The target is a Stenotrophomonas protein containing an Immunity protein 30 domain, and the sequence used here may cover just one domain of it. The site is a largely helical surface that mixes aromatic, polar and charged side chains.

Target sequence: MKDQLLDELLRASRMLTSEEVAVFDRTVQVLSGLEFSSRELGFLFSIFADDTPHHEVMWGLVHLVETSDSEVLISALVQSAPYMRRLAPEWLETFICRLLNSDLHRDVLIAYLKNMASTKGAAEVVFLIEALNDDASDSIRAKASVVASALM

The starting design is a 68-residue minibinder: MTKEEEVEEFKEEVEEIQRLHWPGEATKKILKLVKSKNFDKEQKKEIVEYFERFYSGDFLEELKEYAK

Co-folded model of the target and the binder:
């Protein structure tokens, strides 16, 4: 039944009609409280798009994916980064900023990036962190710098 | 600035908070922000409906109390 809900969420994800918005909201609510594998989180990450007409509705999905354990969440996000960079670069940056701004998730992210350094996903996330080091607010710059330094 | 524009500007400020902060810290900052504005009753109602979509618990109850 989780597969049907994920499929329904994808079908409604354009949110071009009020019916699609309502289906999207309801489906996120039904998915709340369920556990997701890394592959299922990857599917959820694929639903994000920067050109969505309803950014506010997508925050429900952000909160949903972030209920996952930190290691599962970070693994799925980093693996998703290459395709999110194309379709949802602002959402990807938002997720990374939120991870940086949590001591727990920042530490898990550092460990993951070191362990998976040879992967395309890790390279994309490191590139983004280095860009944030140049362009973000002072607090995010400091946290991005911590990660960049740890990876040297 | 119109009443509608005031609420939209607030939502933009909220999104900037949400870009950086997880719900525990975000909701604290959001409550401080909404209380710093001078919203009327209809604006407060719209704001409560906006947050019902993706927040719950003590934050939402406190926001509803503020909005009465």
């Amino acid at each position: 039944m989780k597969d049907q809900l994920l499929d329904e969420l994808l079908r409604a994800s354009r949110m071009l009609t009020s019916e699609e918005v309502a289906v999207f909201d309801r489906t996120v609510q039904v998915l709340s409280g369920l556990e997701f594998s890394s592959r299922e989180l990857g599917f959820l990450f694929s639903i994000f798009a920067d050109d969505t007409p309803h950014h506010e509705v997508m925050w429900g999905l952000v909160h949903l994916v972030e209920t996952s354990d930190s290691e599962v969440l970070i693994s799925a996000l980093v693996q998703s980064a290459p395709y999110m960079r194309r379709l949802a670069p602002e959402w990807l940056e938002t997720f990374i900023c939120r991870l940086l701004n949590s001591d727990l998730h920042r530490d898990v992210l550092i460990a993951y990036l070191k362990n998976m350094a040879s992967t395309k996903g890790a390279a994309e996330v490191v590139f983004l962190i280095e860009a944030l080091n140049d362009d973000a607010s002072d607090s995010i710059r400091a946290k991005a710098s911590v990660v960049a330094s740890a990876l040297m | 600035m119109t009443k509608e524009e005031e609420v939209e500007e607030f939502k933009e400020e909220v999104e900037e908070i949400q870009r950086l902060h997880w719900p525990g810290e975000a909701t604290k900052k959001i409550l401080k922000l909404v209380k710093s504005k001078n919203f009327d009753k209809e604006q407060k109602k719209e704001i409560v409906e906006y947050f019902e979509r993706f927040y719950s618990g003590d934050f939402l109850e406190e926001l509803k109390e503020y909005a009465k």

Every structure and effect on binding below is a prediction model's best guess, and none has been measured.

At the start, binder residues 15 to 22 run past target W59, R98 and N101, while binder residues 50 to 55 meet target D25, E56, W59 and H63. Each round makes replacements in the template, the best binder so far, and is judged against it.

What happens in round 1, with E15→Y + W22→M?

Prediction: The variant is less likely to bind, by the model. In the template, E15 on helix 1 hydrogen-bonds to target W59, and W22 in the following loop lies against target E66, R98, S102 and H105. The variant has no reliable placement, so the two effects cannot be separated.

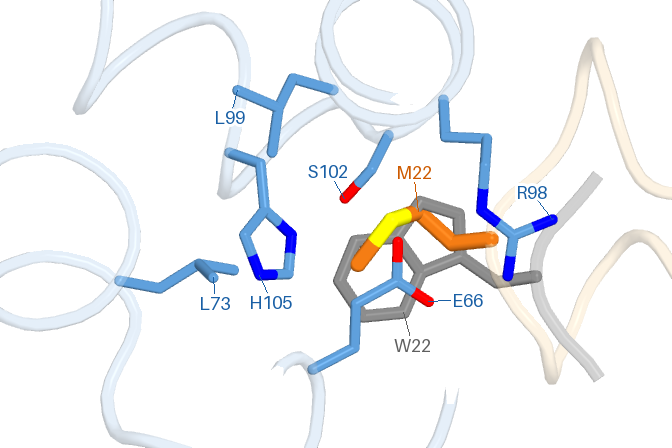
W22→M near target E66, R98 and H105, with the old side chain gray, the new one orange and target residues blue. The close-ups each come from a single predicted structure, whose polar contacts are dashed; only those that persist from model to model count as bonds in the text.

How does H21→F fare in round 2?

Prediction: The model rates binding as less likely. Loop residue H21 hydrogen-bonds to target N101 and, through its backbone, to target R98. Phenylalanine has no ring nitrogens, and the complex becomes uncertain, which suggests that a smaller, polar ring suits this spot.

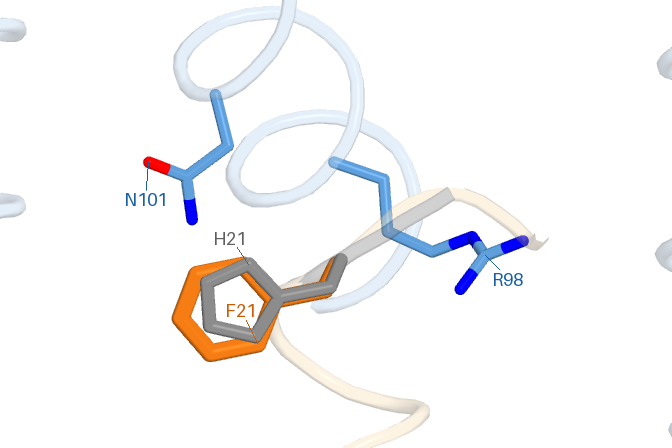
H21→F beside target R98 and N101.

What follows from L20→K + W22→M in round 3?

Prediction: The modelled chance of binding falls. L20, at the end of helix 1, rests on target I140 and makes a backbone hydrogen bond to target N101. The pair puts a charge at this nonpolar contact and removes the tryptophan ring, and no dependable complex emerges.

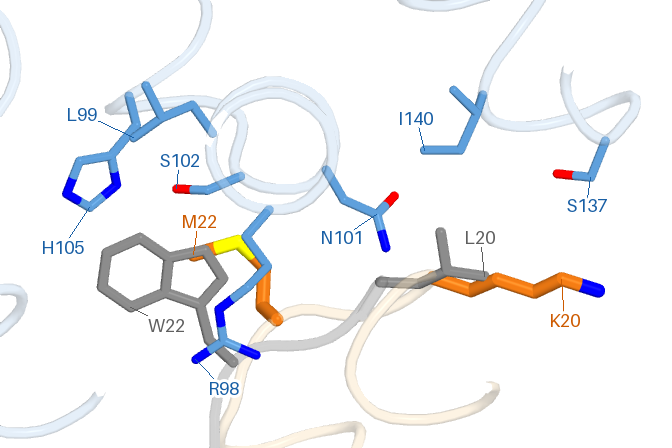
L20→K + W22→M laid onto the template's pose, near target R98, N101, H105 and I140.

In round 4, what does R19→E + Y50→E do?

Prediction: This design is less likely to bind in the model, which cannot place it with confidence. R19 on helix 1 forms a salt bridge with target E93 and a hydrogen bond with target T94, while Y50 on helix 3 leans on target E56. Both replacements would bring acid next to acid, so repulsion is a plausible cause.

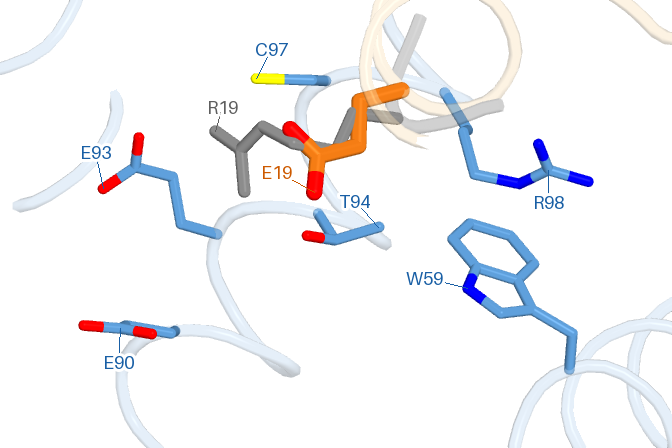
R19→E laid onto the template's pose, near target E90, E93 and T94.

What about L20→K alone, in round 5?

Prediction: Binding becomes less likely, by the model. The binder has no settled position even with W22 intact. Lysine's charged tip is probably a poor substitute for leucine beside nonpolar target I140.

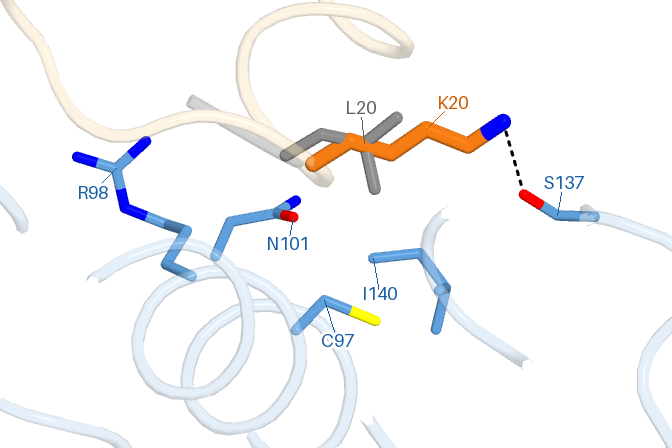
L20→K near target N101 and I140.

Where does F54→Q + Y55→H lead in round 6?

Prediction: The model finds this variant far more likely to bind, and it becomes the template. On helix 3, F54 touches target W59 and H63, with a backbone hydrogen bond to the latter; Q54 instead lies against target E56 and W59. In the next loop, histidine keeps tyrosine's contact with target H63. A slimmer, polar side chain may fit better beside the target's glutamate, but neither replacement is tested alone.

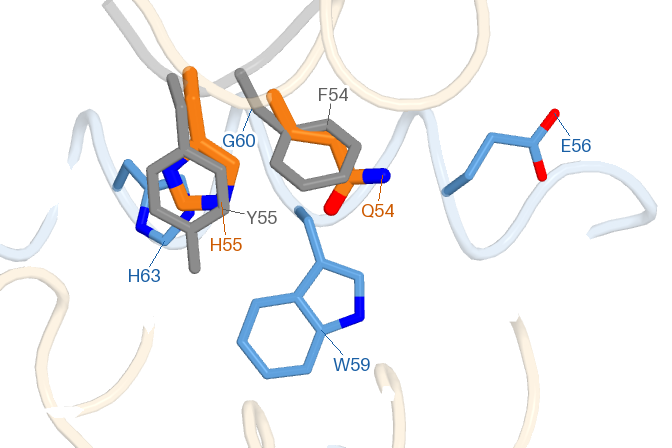
F54→Q + Y55→H with target E56, W59 and H63.

What comes of L20→I + H55→F in round 7?

Prediction: The design is more likely to bind, by the model, and both replacements are carried forward. Isoleucine keeps leucine's contacts and adds packing against target N101, while phenylalanine takes over the contact with target H63. That histidine also gains a contact with binder P23 and a hydrogen bond from the backbone of binder Q54, although binder W22 slips off target S102. The fit seems snugger, but either replacement could be responsible.

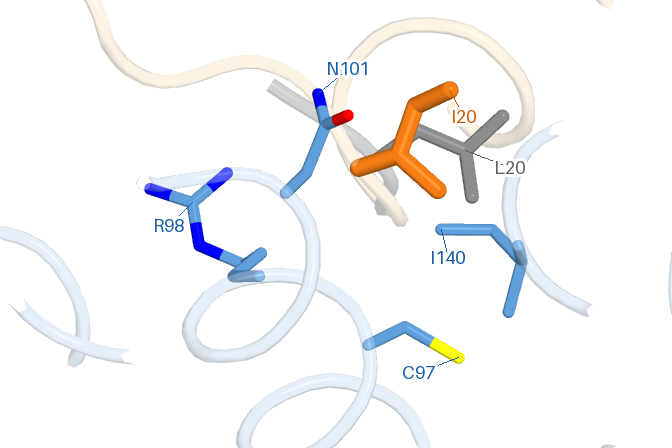
L20→I among target R98, N101 and I140.

How does the binder respond to I20→K + Y66→W in round 8?

Prediction: It is much less likely to bind, according to the model. K20 keeps the backbone bond to target N101 and the contact with target I140, but no longer packs against that asparagine. Binder position 66, on helix 4, makes no lasting target contact with either ring, so lysine is the likelier cause.

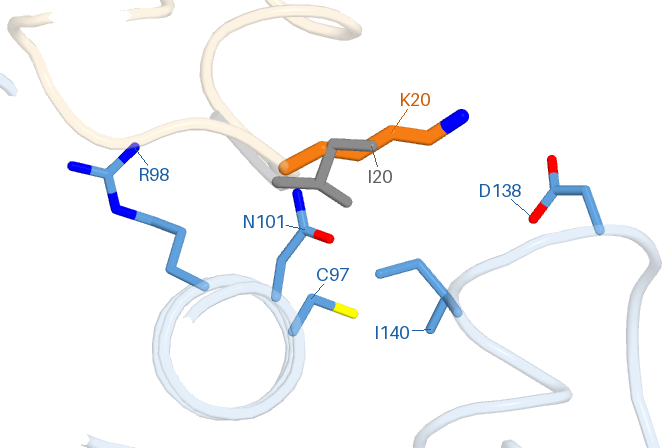
I20→K near target N101, D138 and I140.

And I20→K + W22→M, in round 9?

Prediction: The computed likelihood of binding drops sharply. K20 again gives up packing on target N101. M22 still reaches target E66, R98 and H105, but it lacks the ring NH with which tryptophan can hydrogen-bond to the backbone of target R98. Both losses may contribute.

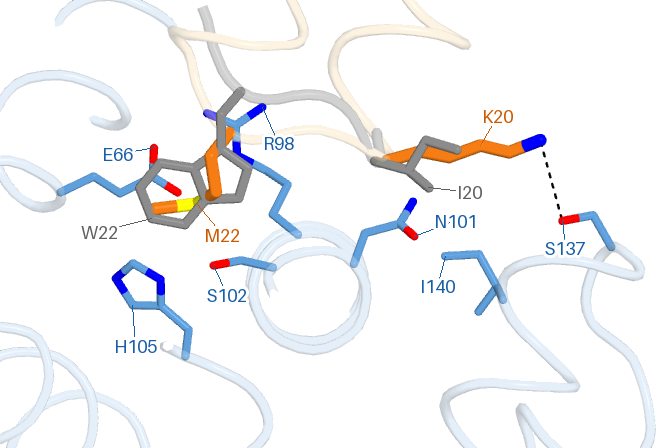
I20→K + W22→M near target E66, R98, N101 and I140.

What is the effect of E15→I + Q18→W in round 10?

Prediction: By the model, binding is far less likely. In the template, both helix 1 residues lie against target W59, E15 hydrogen-bonds to target H55 and W59, and the Q18 backbone bonds to target R98. Isoleucine cannot make side-chain hydrogen bonds and tryptophan may crowd the site, but the variant's placement is too uncertain to tell.

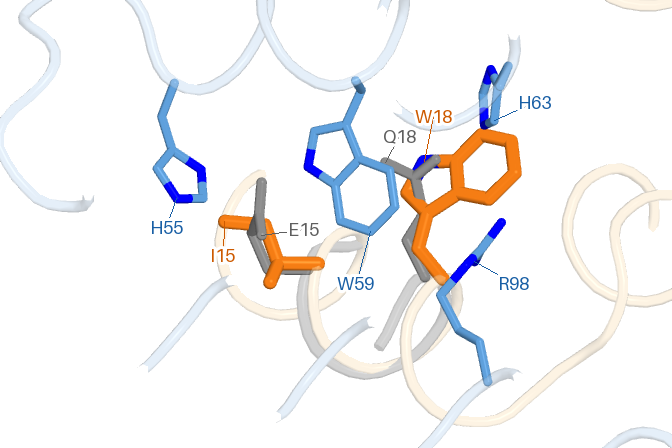
E15→I + Q18→W laid onto the template's pose, near target H55, W59 and R98.

What does round 11 show for H21→F + W22→M?

Prediction: This pair leaves the design much less likely to bind in the model. It alters two neighbouring loop residues that both hydrogen-bond to target R98, and no trustworthy complex results. H21→F is unfavorable alone in round 2, so methionine's share is unclear.

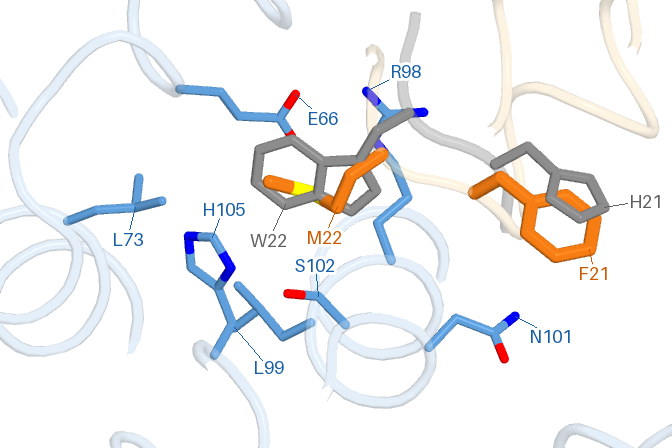
H21→F + W22→M near target R98, N101 and H105.

How does H21→F + Q54→F turn out in round 12?

Prediction: The model considers binding far less likely and finds no convincing arrangement. The template's H21 bonds to target R98 through its backbone, and Q54 touches target E56, W59 and H63. Restoring F54 partly undoes round 6, but the accompanying H21→F prevents a separate verdict on it.

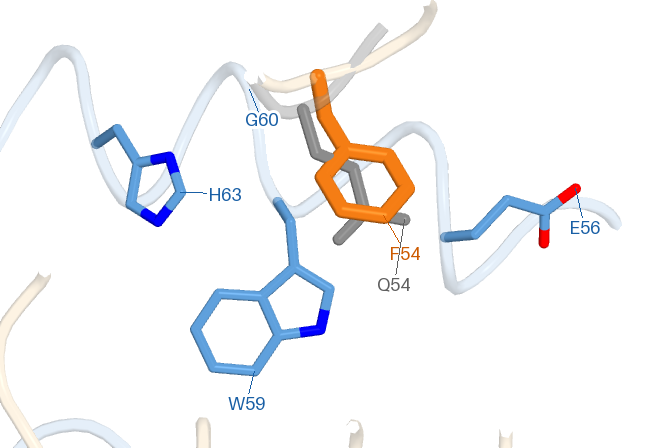
Q54→F beside target E56, W59 and H63.

What does R53→F bring in round 13?

Prediction: The variant is more likely to bind, by the model, and becomes the template. By this stage R53, on helix 3, rests against target D25 and V57 without its original salt bridge. Phenylalanine keeps both contacts and adds target V21 and E56, while binder R19 gains packing on target E93. A flat, nonpolar ring probably covers the two valines better than a flexible, charged chain.

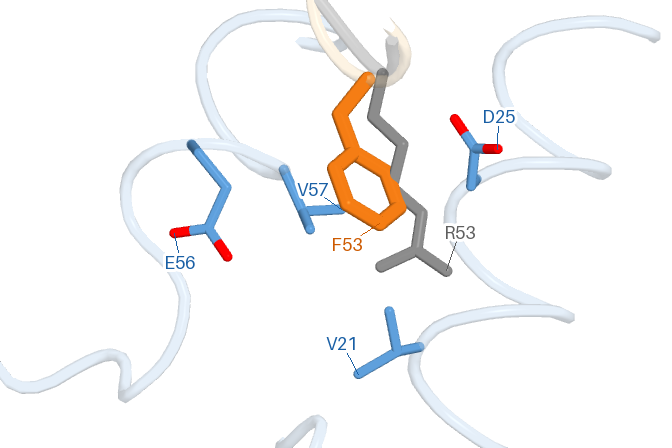
R53→F among target V21, D25, E56 and V57.

In round 14, how does W22→Y + F53→Y compare?

Prediction: Its modelled prospects of binding are much lower. Y53 touches the same target residues as phenylalanine. Y22 adds a contact with target S102 but loses the hydrogen bond to the backbone of target R98, and binder R19 stops packing on target E93. The missing bond is a plausible cause, though a hydroxyl near the valines may also be costly.

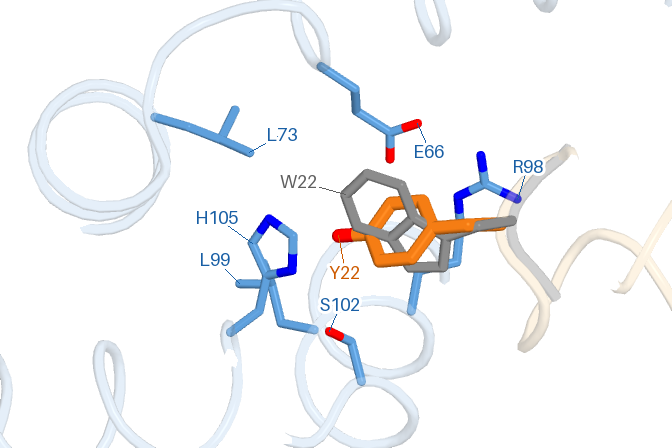
W22→Y near target E66, R98, S102 and H105.

What happens with I20→K by itself in round 15?

Prediction: The design is far less likely to bind, by the model. Isoleucine's packing on target N101 disappears, while the backbone bond and the contact with target I140 remain. So small a contact change hardly explains the drop, and the cost of partly burying a charge may account for the rest.

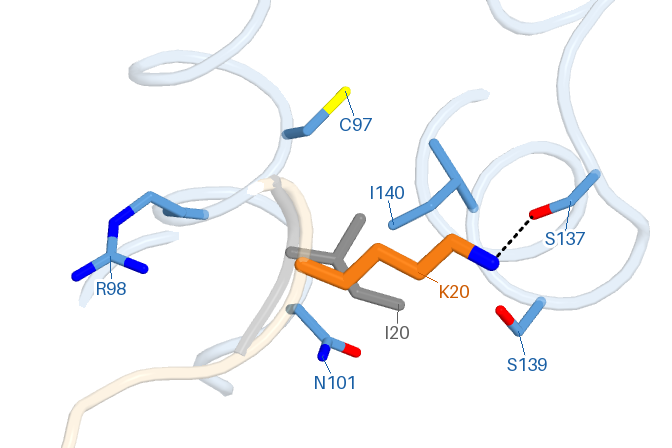
I20→K near target R98, N101 and I140.

What does W22→F + P23→F do in round 16?

Prediction: The model makes binding much less likely. F22 reaches further, to target L99 and S102, but cannot hydrogen-bond to target R98. F23, at the start of helix 2, keeps proline's contact with target H63 without its backbone rigidity. Binder E15 and Q18 gain hydrogen bonds, while binder R19, I20 and F53 each lose some packing, suggesting a shifted, poorer fit.

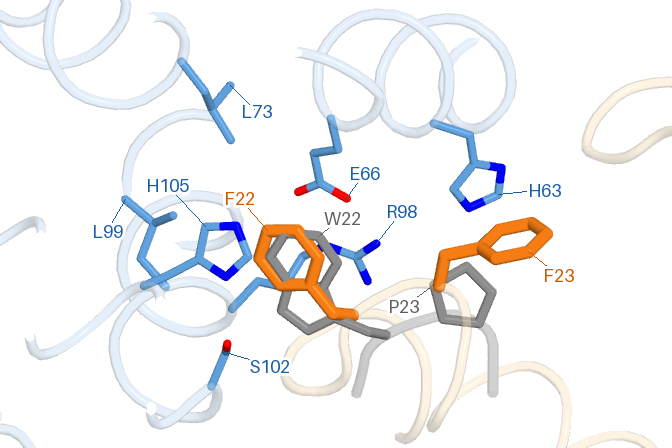
W22→F + P23→F near target H63, R98, L99 and S102.

What results from E15→W + W22→Y in round 17?

Prediction: Binding is far less likely in the model's view. W15 lies against target W59 and W91 but loses glutamate's hydrogen bond to the former, and Y22 again lacks the bond to target R98. Binder R19 and Q54 also lose packing. The added aromatic contact apparently does not make up for these losses.

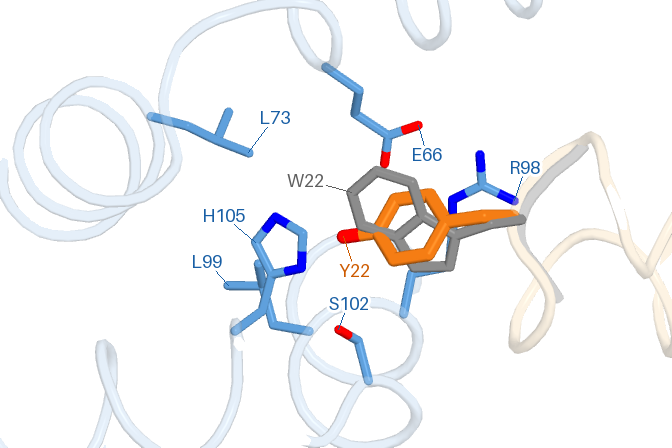
W22→Y beside target E66, R98 and H105.

The best design overall comes from round 13 and carries L20→I + R53→F + F54→Q + Y55→F. By the model, it is far more likely to bind than the starting design, and its interface is predicted with confidence.

Final sequence: MTKEEEVEEFKEEVEEIQRIHWPGEATKKILKLVKSKNFDKEQKKEIVEYFEFQFSGDFLEELKEYAK

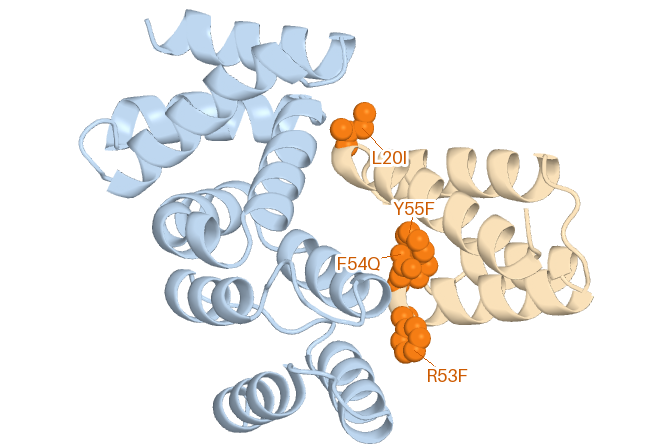
The final complex, with the target pale blue, the binder pale orange and the side chains that differ from the start as orange spheres.

For this target, the predictions favor two binder segments working together. The first has a branched, nonpolar residue at position 20 against target N101 and I140, histidine at 21, and tryptophan at 22 to pack and hydrogen-bond at target R98. Alongside them, E15 and Q18 meet target W59, and R19 pairs with target E93. The second has phenylalanine at 53 over target V21 and V57, glutamine at 54 beside target E56 and W59, and a ring at 55 against target H63.

The predictions argue most directly against lysine at binder position 20 and phenylalanine at 21. They also disfavor replacing binder E15 or W22, or putting acids at binder positions 19 and 50, although those replacements are only tested in pairs.